The site on this VRR-NUC domain-containing protein from Burkholderiales poses a mixed chemical problem. A largely hydrophobic strand offers backbone groups for hydrogen bonding, while the helices and loops around it combine greasy, aromatic and charged side chains. A nanobody has to accommodate all of these with its three binding loops, CDR1 to CDR3.

Target sequence: MRDVEHAMQAAFVRWTSVCRIPEIELSHAVPNGGQRSKATAGRLKAEGVKPGVPDWQWPVARGGYIGLAIEFKSPGEGPTKEQRDRINALQMAGWLAVLCWDWEAASRVVKGYAGMIKLEFS

Starting nanobody: QVQLVESGGGLVQAGGSLRLSCAASGRTLNIGAIGWFRQAQGKEREFVATINRITGEIYYTNSVKGRFTISRDDATNTVYLQMNSLKPEDTAIYYCAAEPPTEMGVSTSEEDYDYWGQGTQVTVSS

Backbone model:
């Protein structure tokens, strides 16, 4: 259900605006298409929009990972093949890439990730 | 990919304690959770306890709550199961298992665990 996933992601994003976790402002949502005309879909594809990219990303390094990616799913839904393939590829590239079926679970992932050891870049 | 090695099993009298260790190696960033399962002779393997490596969330099966404690040492990629007040019913082969981080939550189903150790025997005498 798109409305359920939208509400879930919106609640999560509201939480990120008040959670006071350092560097959370470097996170962003990824607009993954949705219902579009063929003309709009063609323009987005030409601009590099790809299927299966996780809905939300936080490109800061922690605990040996280079970033955190979260895909939101409606209760009872699993990932599409494109989503599963993208998540696996991100994990092979060094991301923590995960599925969450509610925004509270996503918040616990962010808290856990944020508490991992920061990498020194020098 | 991920290798798991259990240790710490043995023979103990009822009321005694044992500490099991599960050492993880290989691609340990591919671990989302590490759990303990056990299989008594003639029975199906059953869930005991699990800890999520990302969130720190812990779950126990009801029969071990208050007696068993799961913990983790991130520096050594080792998970421990402290088993106190042991009963003869706790006699089993204990396995550690790991699931990838793709699904967040706490799974008690062995089907969600991709990597398994060889098992360590725990025998509790009367």
């Amino acid at each position: 259900m798109r409305d359920v996933e939208h509400a879930m992601q919106a609640a999560f994003v509201r939480w990120t605006s008040v959670c006071r976790i350092p560097e959370i402002e470097l996170s962003h949502a990824v607009p993954n298409g949705g219902q579009r005309s063929k003309a709009t879909a063609g323009r987005l594809k030409a601009e590099g929009v790809k299927p299966g990219v996780p809905d939300w990303q936080w490109p800061v390094a922690r605990g040996g990972y280079i970033g955190l990616a979260i895909e939101f799913k409606s209760p009872g839904e699993g990932p599409t093949k494109e989503q599963r393939d993208r998540i696996n590829a991100l994990q092979m590239a060094g991301w923590l890439a995960v599925l969450c079926w509610d925004w509270e679970a996503a918040s616990r992932v962010v808290k856990g990730y944020a508490g991992m050891i920061k990498l020194e870049f020098s | 990919q991920v290798q798991l090695v259990e240790s710490g099993g043995g023979l103990v009298q009822a009321g005694g304690s044992l500490r099991l260790s599960c050492a993880a190696s290989g691609r340990t960033l591919n671990i989302g959770a590490i759990g303990w399962f056990r299989q008594a002779q003639g029975k199906e393997r059953e869930f005991v306890a699990t800890i999520n490596r990302i969130t720190g969330e812990i779950y126990y099966t009801n029969s071990v709550k208050g007696r068993f404690t799961i913990s983790r040492d991130d520096a050594t990629n080792t998970v421990y199961l402290q088993m106190n007040s042991l009963k003869p019913e706790d006699t089993a082969i204990y396995y550690c298992a790991a699931e990838p981080p793709t699904e967040m939550g706490v799974s008690t189903s062995e089907e969600d665990y991709d990597y398994w150790g060889q098992g360590t025997q725990v025998t509790v005498s009367s």

Residues are numbered sequentially along each chain, not by an antibody scheme. All structures and binding effects here are computed, and would have to be confirmed by experiment.

In the starting model, CDR3 lies along the target strand from Leu96 to Cys100. CDR2 reaches the target helix carrying Arg108 and Val109, and CDR1 meets the target loop at Gly64 and Tyr65.

## Step 1: T55Y/T102L

With T55Y in CDR2 and T102L in CDR3, predicted affinity is far lower. In the starting design, the binder's Thr55 rests against target Arg108 and Val109, while its Thr102 touches target Leu99 and pairs with it backbone to backbone. The variant cannot be placed on the target with confidence, so there are no new contacts to read. Both replacements are bulkier and may crowd the interface, but neither can be blamed separately. The starting design remains the current lead.

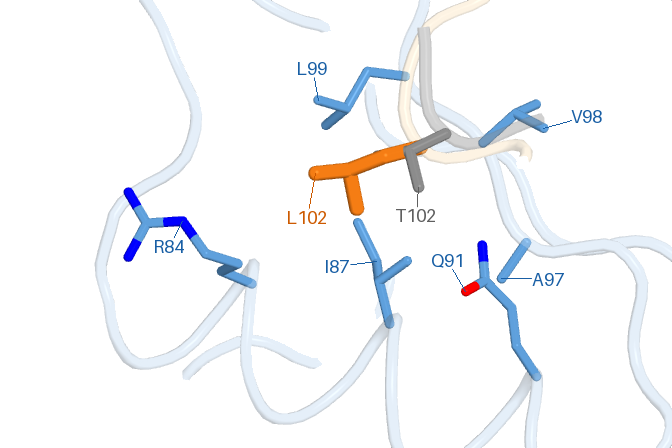
T102L near target Ile87, Gln91 and Leu99, with the old side chain in gray, the new one in orange and the target's residues in blue. Dashes in these pictures mark polar contacts in a single prediction; a bond that most other predictions lack is treated as absent in the text.

## Step 2: N30R

The CDR1 substitution N30R leaves predicted affinity about where it was. The binder's Asn30 only grazes target Gln91, and the longer arginine lies against target Met92. Elsewhere, binder Met104 loses touch with target Cys100. The gain and loss may offset each other, or both may be minor. Asparagine stays.

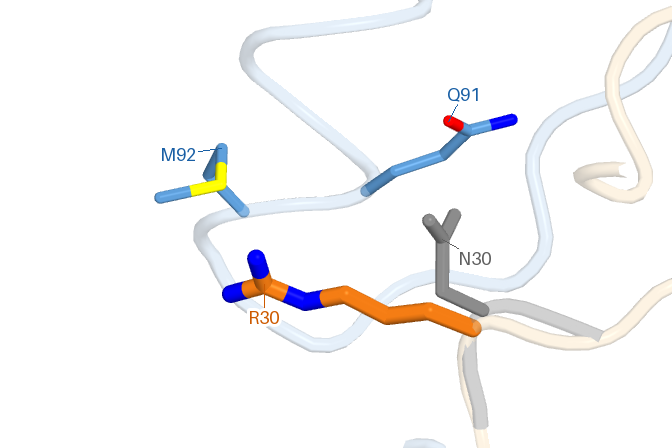
N30R beside target Gln91 and Met92.

## Step 3: E103Y

E103Y, in CDR3, comes out ahead in the prediction. The binder's glutamate lies against target Trp101; tyrosine keeps that contact and extends to target Leu99. An aromatic ring plausibly suits this hydrophobic patch better than a carboxylate, which is costly to remove from water. The design improves even though binder Met104 loses its backbone hydrogen bond to target Leu99 and its contact with Cys100. This variant becomes the current lead.

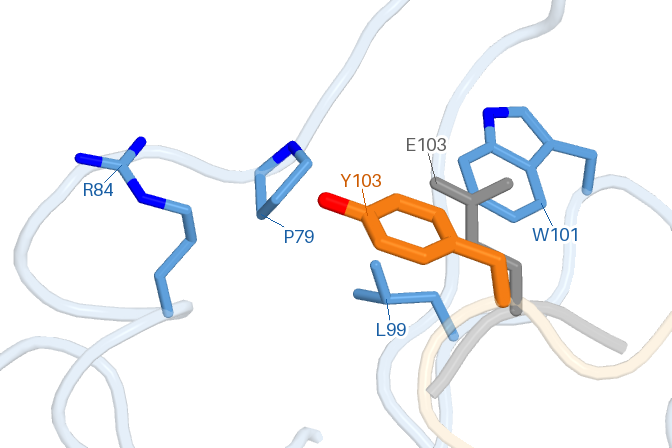
E103Y among target Pro79, Arg84, Leu99 and Trp101.

## Step 4: L29I

In CDR1, L29I is expected to reduce affinity. Leucine and isoleucine both sit against target Gly64 and Tyr65, and both make a backbone hydrogen bond to Tyr65, so the contacts do not explain the difference. Branching closer to the backbone may fit this loop less comfortably. The current lead keeps Leu29.

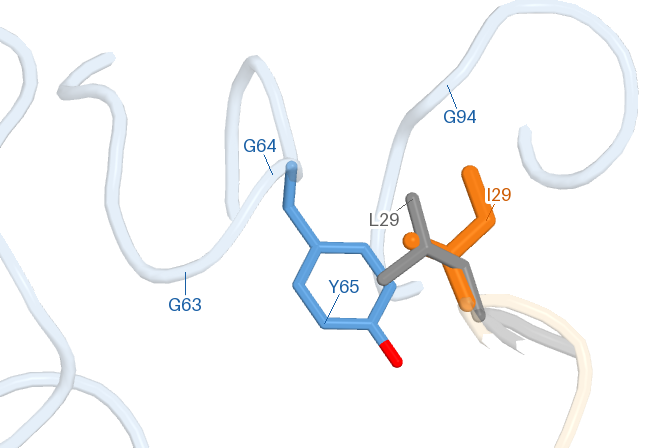
L29I with target Gly63, Gly64, Tyr65 and Gly94.

## Step 5: G105R

The modelled interaction gets stronger with G105R in CDR3. The binder's glycine has no lasting contact with the target, whereas arginine lies against target Trp101, a pairing that can offer both nonpolar contact and cation–π attraction. Binder Ile54 also reaches target Val109, and binder Met104 recovers its backbone bond to target Leu99 and its contact with Cys100. The benefit could come from the new side chain, from a better-ordered loop once glycine is gone, or from both. Arg105 is carried forward.

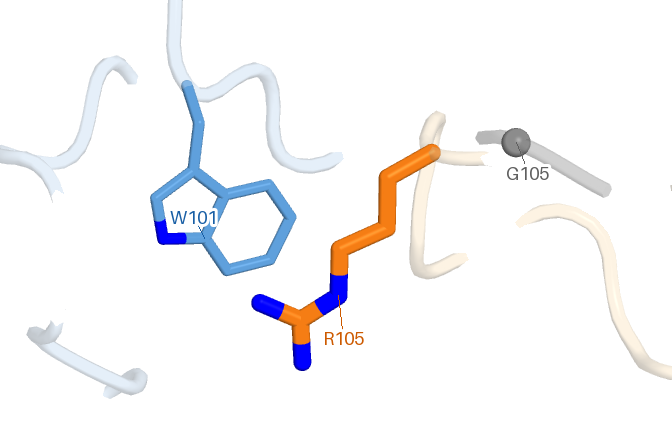
G105R next to target Trp101.

## Step 6: E57D/M104I

Together, E57D in CDR2 and M104I in CDR3 are expected to enhance affinity. The binder's Asp57, though shorter than glutamate, preserves the contact and salt bridge with target Arg108. Its Ile104 keeps methionine's contacts with target Val98, Cys100 and Val109, and now nestles against Leu99 as well as bonding to its backbone.

Some contacts lapse: binder Ile54 with target Met116, binder Thr102's packing against target Leu99, and binder Arg105 with target Trp101. A compact, less flexible isoleucine fitting the strand is an appealing explanation for the gain, but neither substitution is tested alone. Both enter the current lead.

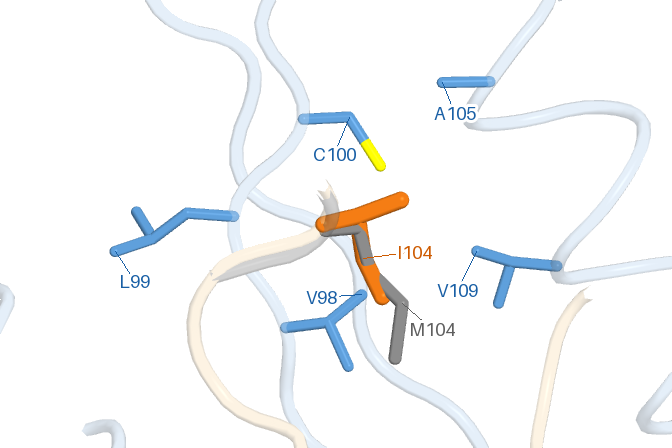
M104I among target Val98, Leu99, Cys100, Ala105 and Val109.

## Step 7: T55Q

T55Q, in CDR2, falls far behind in the prediction. Glutamine retains threonine's contacts with target Arg108 and Val109 and even adds a hydrogen bond to the backbone of target Ala105. However, interactions present in the current lead disappear elsewhere. Binder Asp57 stops resting against target Arg108, binder Thr102 loses a hydrogen bond to target Gln91, and binder Tyr103 leaves target Pro79. The longer side chain may shift how the whole nanobody sits, at a cost the new bond cannot repay. Thr55 stays.

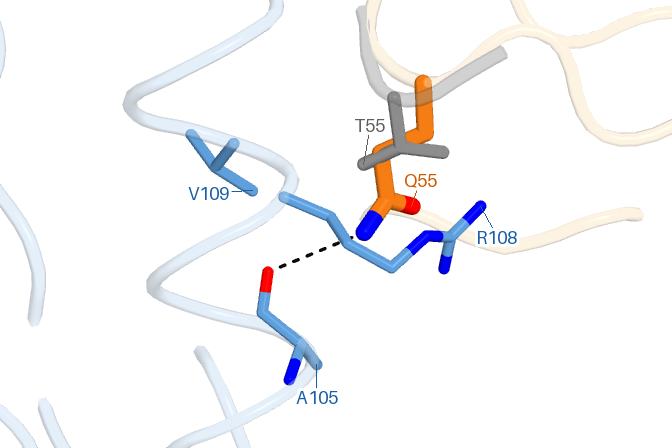
T55Q beside target Ala105, Arg108 and Val109.

## Step 8: R27N

Predicted affinity is essentially unchanged by R27N in CDR1. The binder's arginine only brushes target Met92, and asparagine makes no persistent contact. There seems to be little to lose at this edge of the interface, and the substitution is not adopted.

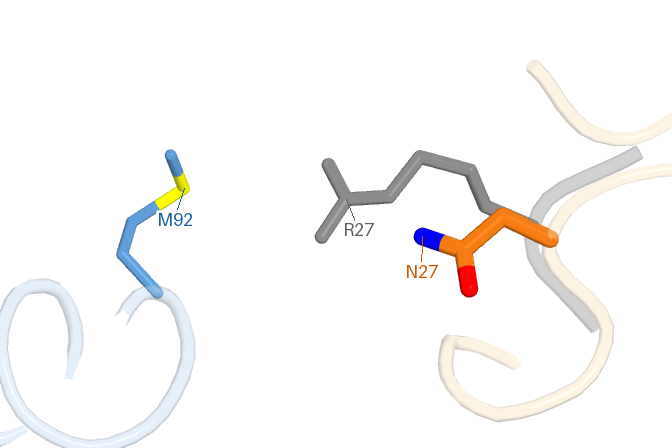
R27N near target Met92.

## Step 9: I54F

With I54F in CDR2, the modelled interaction gets weaker. The binder's isoleucine touches both Leu96 on the target strand and Val109 on the target helix. Phenylalanine keeps Leu96 and reaches target Tyr65 and Met116, but gives up Val109. A branched aliphatic group may fit between strand and helix better than a flat ring, even when the ring has a wider reach. The current lead retains Ile54.

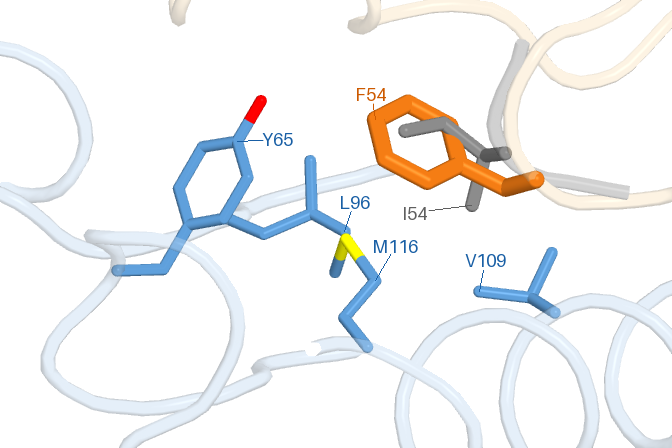
I54F among target Tyr65, Leu96, Val109 and Met116.

## Step 10: R53Y

Predicted affinity is lower for R53Y, also in CDR2. The binder's arginine hydrogen-bonds to target Tyr65, while the tyrosine replacing it finds no stable partner. Losing that bond is the likely cost: a rigid ring probably cannot put its hydroxyl where the flexible arginine puts its donor groups. Arg53 is kept.

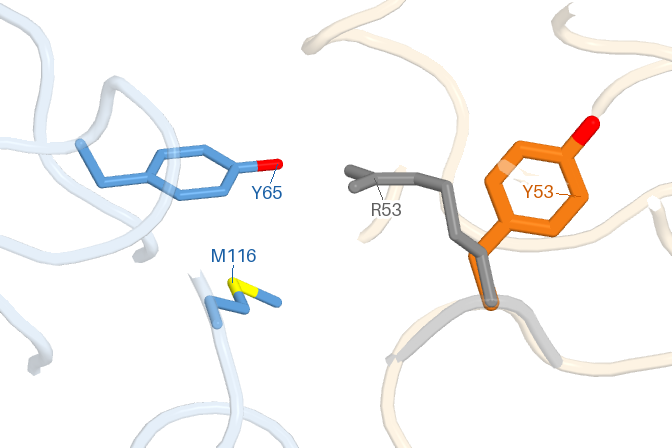
R53Y with target Tyr65 and Met116.

## Step 11: R27M

The CDR1 substitution R27M comes out roughly level in the prediction. Arginine's glancing contact with target Met92 is lost, and the binder's new methionine does not settle against the target. A polar and a hydrophobic replacement now give the same result, suggesting that this side chain contributes little. The current lead is unchanged.

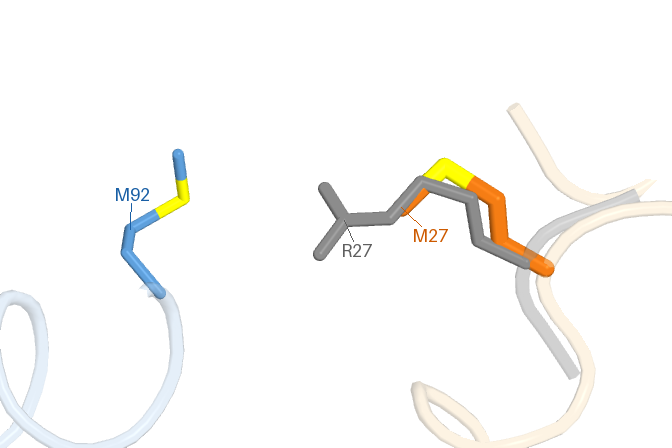
R27M near target Met92.

## Step 12: Y103H/I104T

The CDR3 pair Y103H/I104T is expected to reduce affinity sharply. The binder's Tyr103 covers target Pro79, Leu99 and Trp101, but histidine retains only Trp101. Where binder Ile104 fits closely and bonds to the backbone of target Leu99, threonine merely skims the strand and the nearby helix. Binder Thr102 also loses its hydrogen bond to target Gln91.

Renewed contacts of binder Ile54 with target Met116 and binder Arg105 with target Trp101 do not compensate. Smaller, more polar side chains probably cover this hydrophobic surface poorly, though the loss cannot be divided between them. Neither is kept.

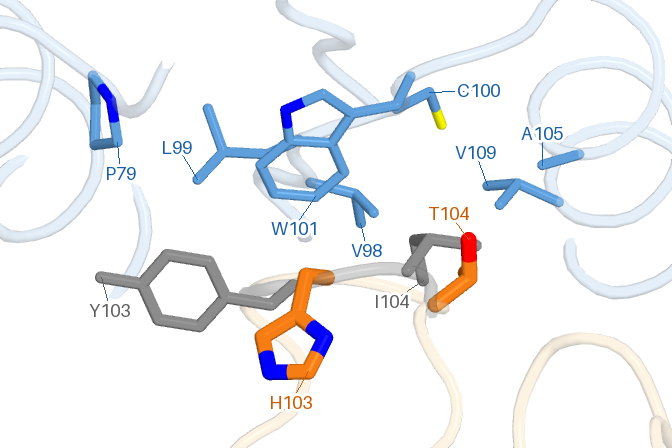
Y103H/I104T with target Pro79, Val98, Leu99, Cys100, Trp101 and Val109.

## Step 13: L29F/T102G

Combining L29F in CDR1 with T102G in CDR3 makes the modelled interaction much weaker. The binder's Phe29 keeps leucine's contact and backbone bond with target Tyr65 but loses Gly64. Its Gly102 still pairs with the backbone of target Leu99, but threonine's hydrogen bond to target Gln91 is gone, and binder Ile104 no longer presses against Leu99. Glycine may loosen CDR3, and the ring may fit the target loop poorly; either could dominate. The current lead stands.

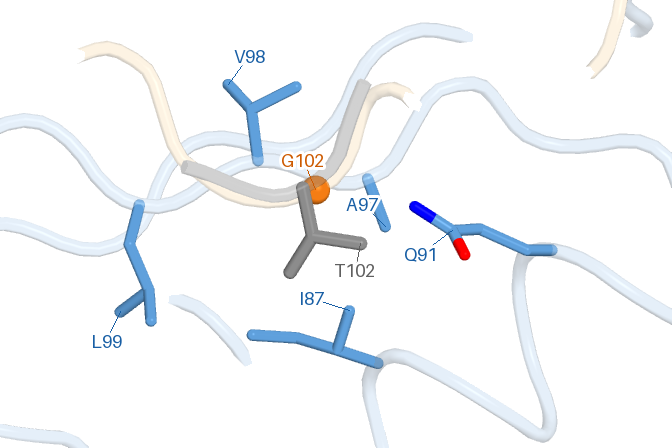
T102G near target Ile87, Gln91, Ala97, Val98 and Leu99.

## Step 14: Y103V

On its own, Y103V in CDR3 comes out behind in the prediction. Valine still touches target Trp101 but lacks tyrosine's contacts with target Pro79 and Leu99. Binder Thr102 trades its hydrogen bond to target Gln91 for contact with Ile87, binder Ile104 loses its packing against target Leu99, and binder Arg105 returns to target Trp101. Since valine is itself nonpolar, the position seems to need the breadth of the tyrosine as well as hydrophobic character. Tyr103 remains.

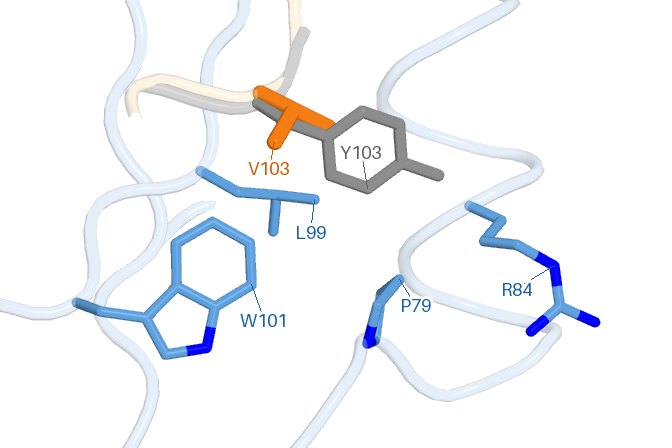
Y103V among target Pro79, Arg84, Leu99 and Trp101.

## Step 15: T55S/I104T

For T55S in CDR2 with I104T in CDR3, predicted affinity is far lower. Lacking threonine's methyl group, the binder's Ser55 keeps target Arg108 but loses Val109. Its Thr104 retains target Val98, Cys100 and the backbone pairing with Leu99, and adds a hydrogen bond to that backbone, yet loses isoleucine's nonpolar contacts with Leu99 and Val109.

Binder Thr102 and Arg105 regain contact with target Leu99 and Trp101, respectively, without rescuing the design. Both substitutions withdraw from target Val109, which suggests that covering it matters, although their effects are not separated. Neither is carried forward.

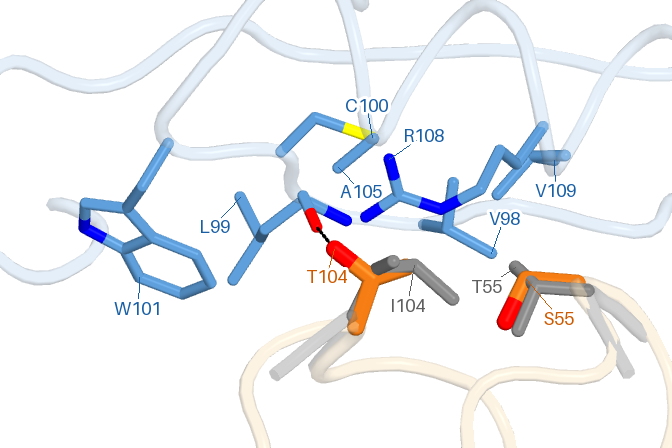
T55S/I104T with target Val98, Leu99, Cys100, Arg108 and Val109.

## The final design

The best design is the lead from step 6, carrying E57D/E103Y/M104I/G105R. It comes out far ahead of the starting nanobody in the prediction, and its interface is modelled with confidence.

Final sequence: QVQLVESGGGLVQAGGSLRLSCAASGRTLNIGAIGWFRQAQGKEREFVATINRITGDIYYTNSVKGRFTISRDDATNTVYLQMNSLKPEDTAIYYCAAEPPTYIRVSTSEEDYDYWGQGTQVTVSS

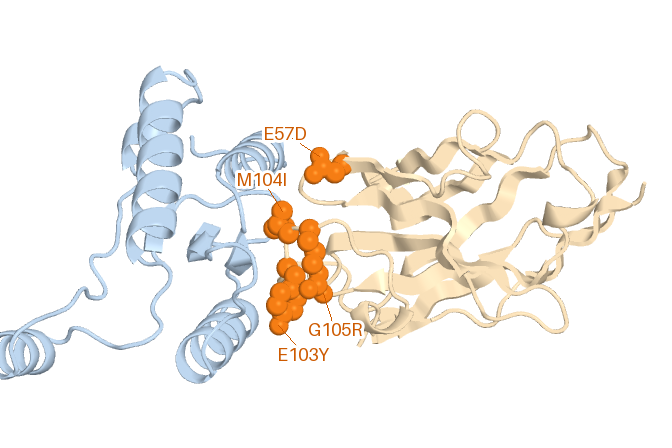
The whole final complex, with the target in pale blue, the binder in pale orange and the side chains that differ from the start as orange spheres.

## What this target wants

The predictions favor a CDR3 that pairs with the backbone of target Leu99 through binder positions 102 and 104 and covers the hydrophobic surface around it. At 103, a broad tyrosine spanning target Pro79, Leu99 and Trp101 does better than glutamate or valine. At 104, the best design has a branched, nonpolar isoleucine reaching from the strand to target Val109, although this position is only ever changed alongside another. Binder Thr102 adds a hydrogen bond to target Gln91. Arginine is preferred to glycine at binder position 105, even though its contact with target Trp101 does not persist in the final model.

In CDR2, the models favor Arg53 for its hydrogen bond to target Tyr65, an aliphatic Ile54 and a compact Thr55 against target Val109, and an acidic residue at 57 facing target Arg108. In CDR1, leucine at 29 suits the target loop at Gly64 and Tyr65, while the substitutions tried at binder positions 27 and 30 make little difference.

The predictions argue against extra bulk at binder positions 54 and 55, and against smaller, more polar residues at 103 and 104. An added hydrogen bond is no assurance of higher predicted affinity when the surrounding packing is lost with it.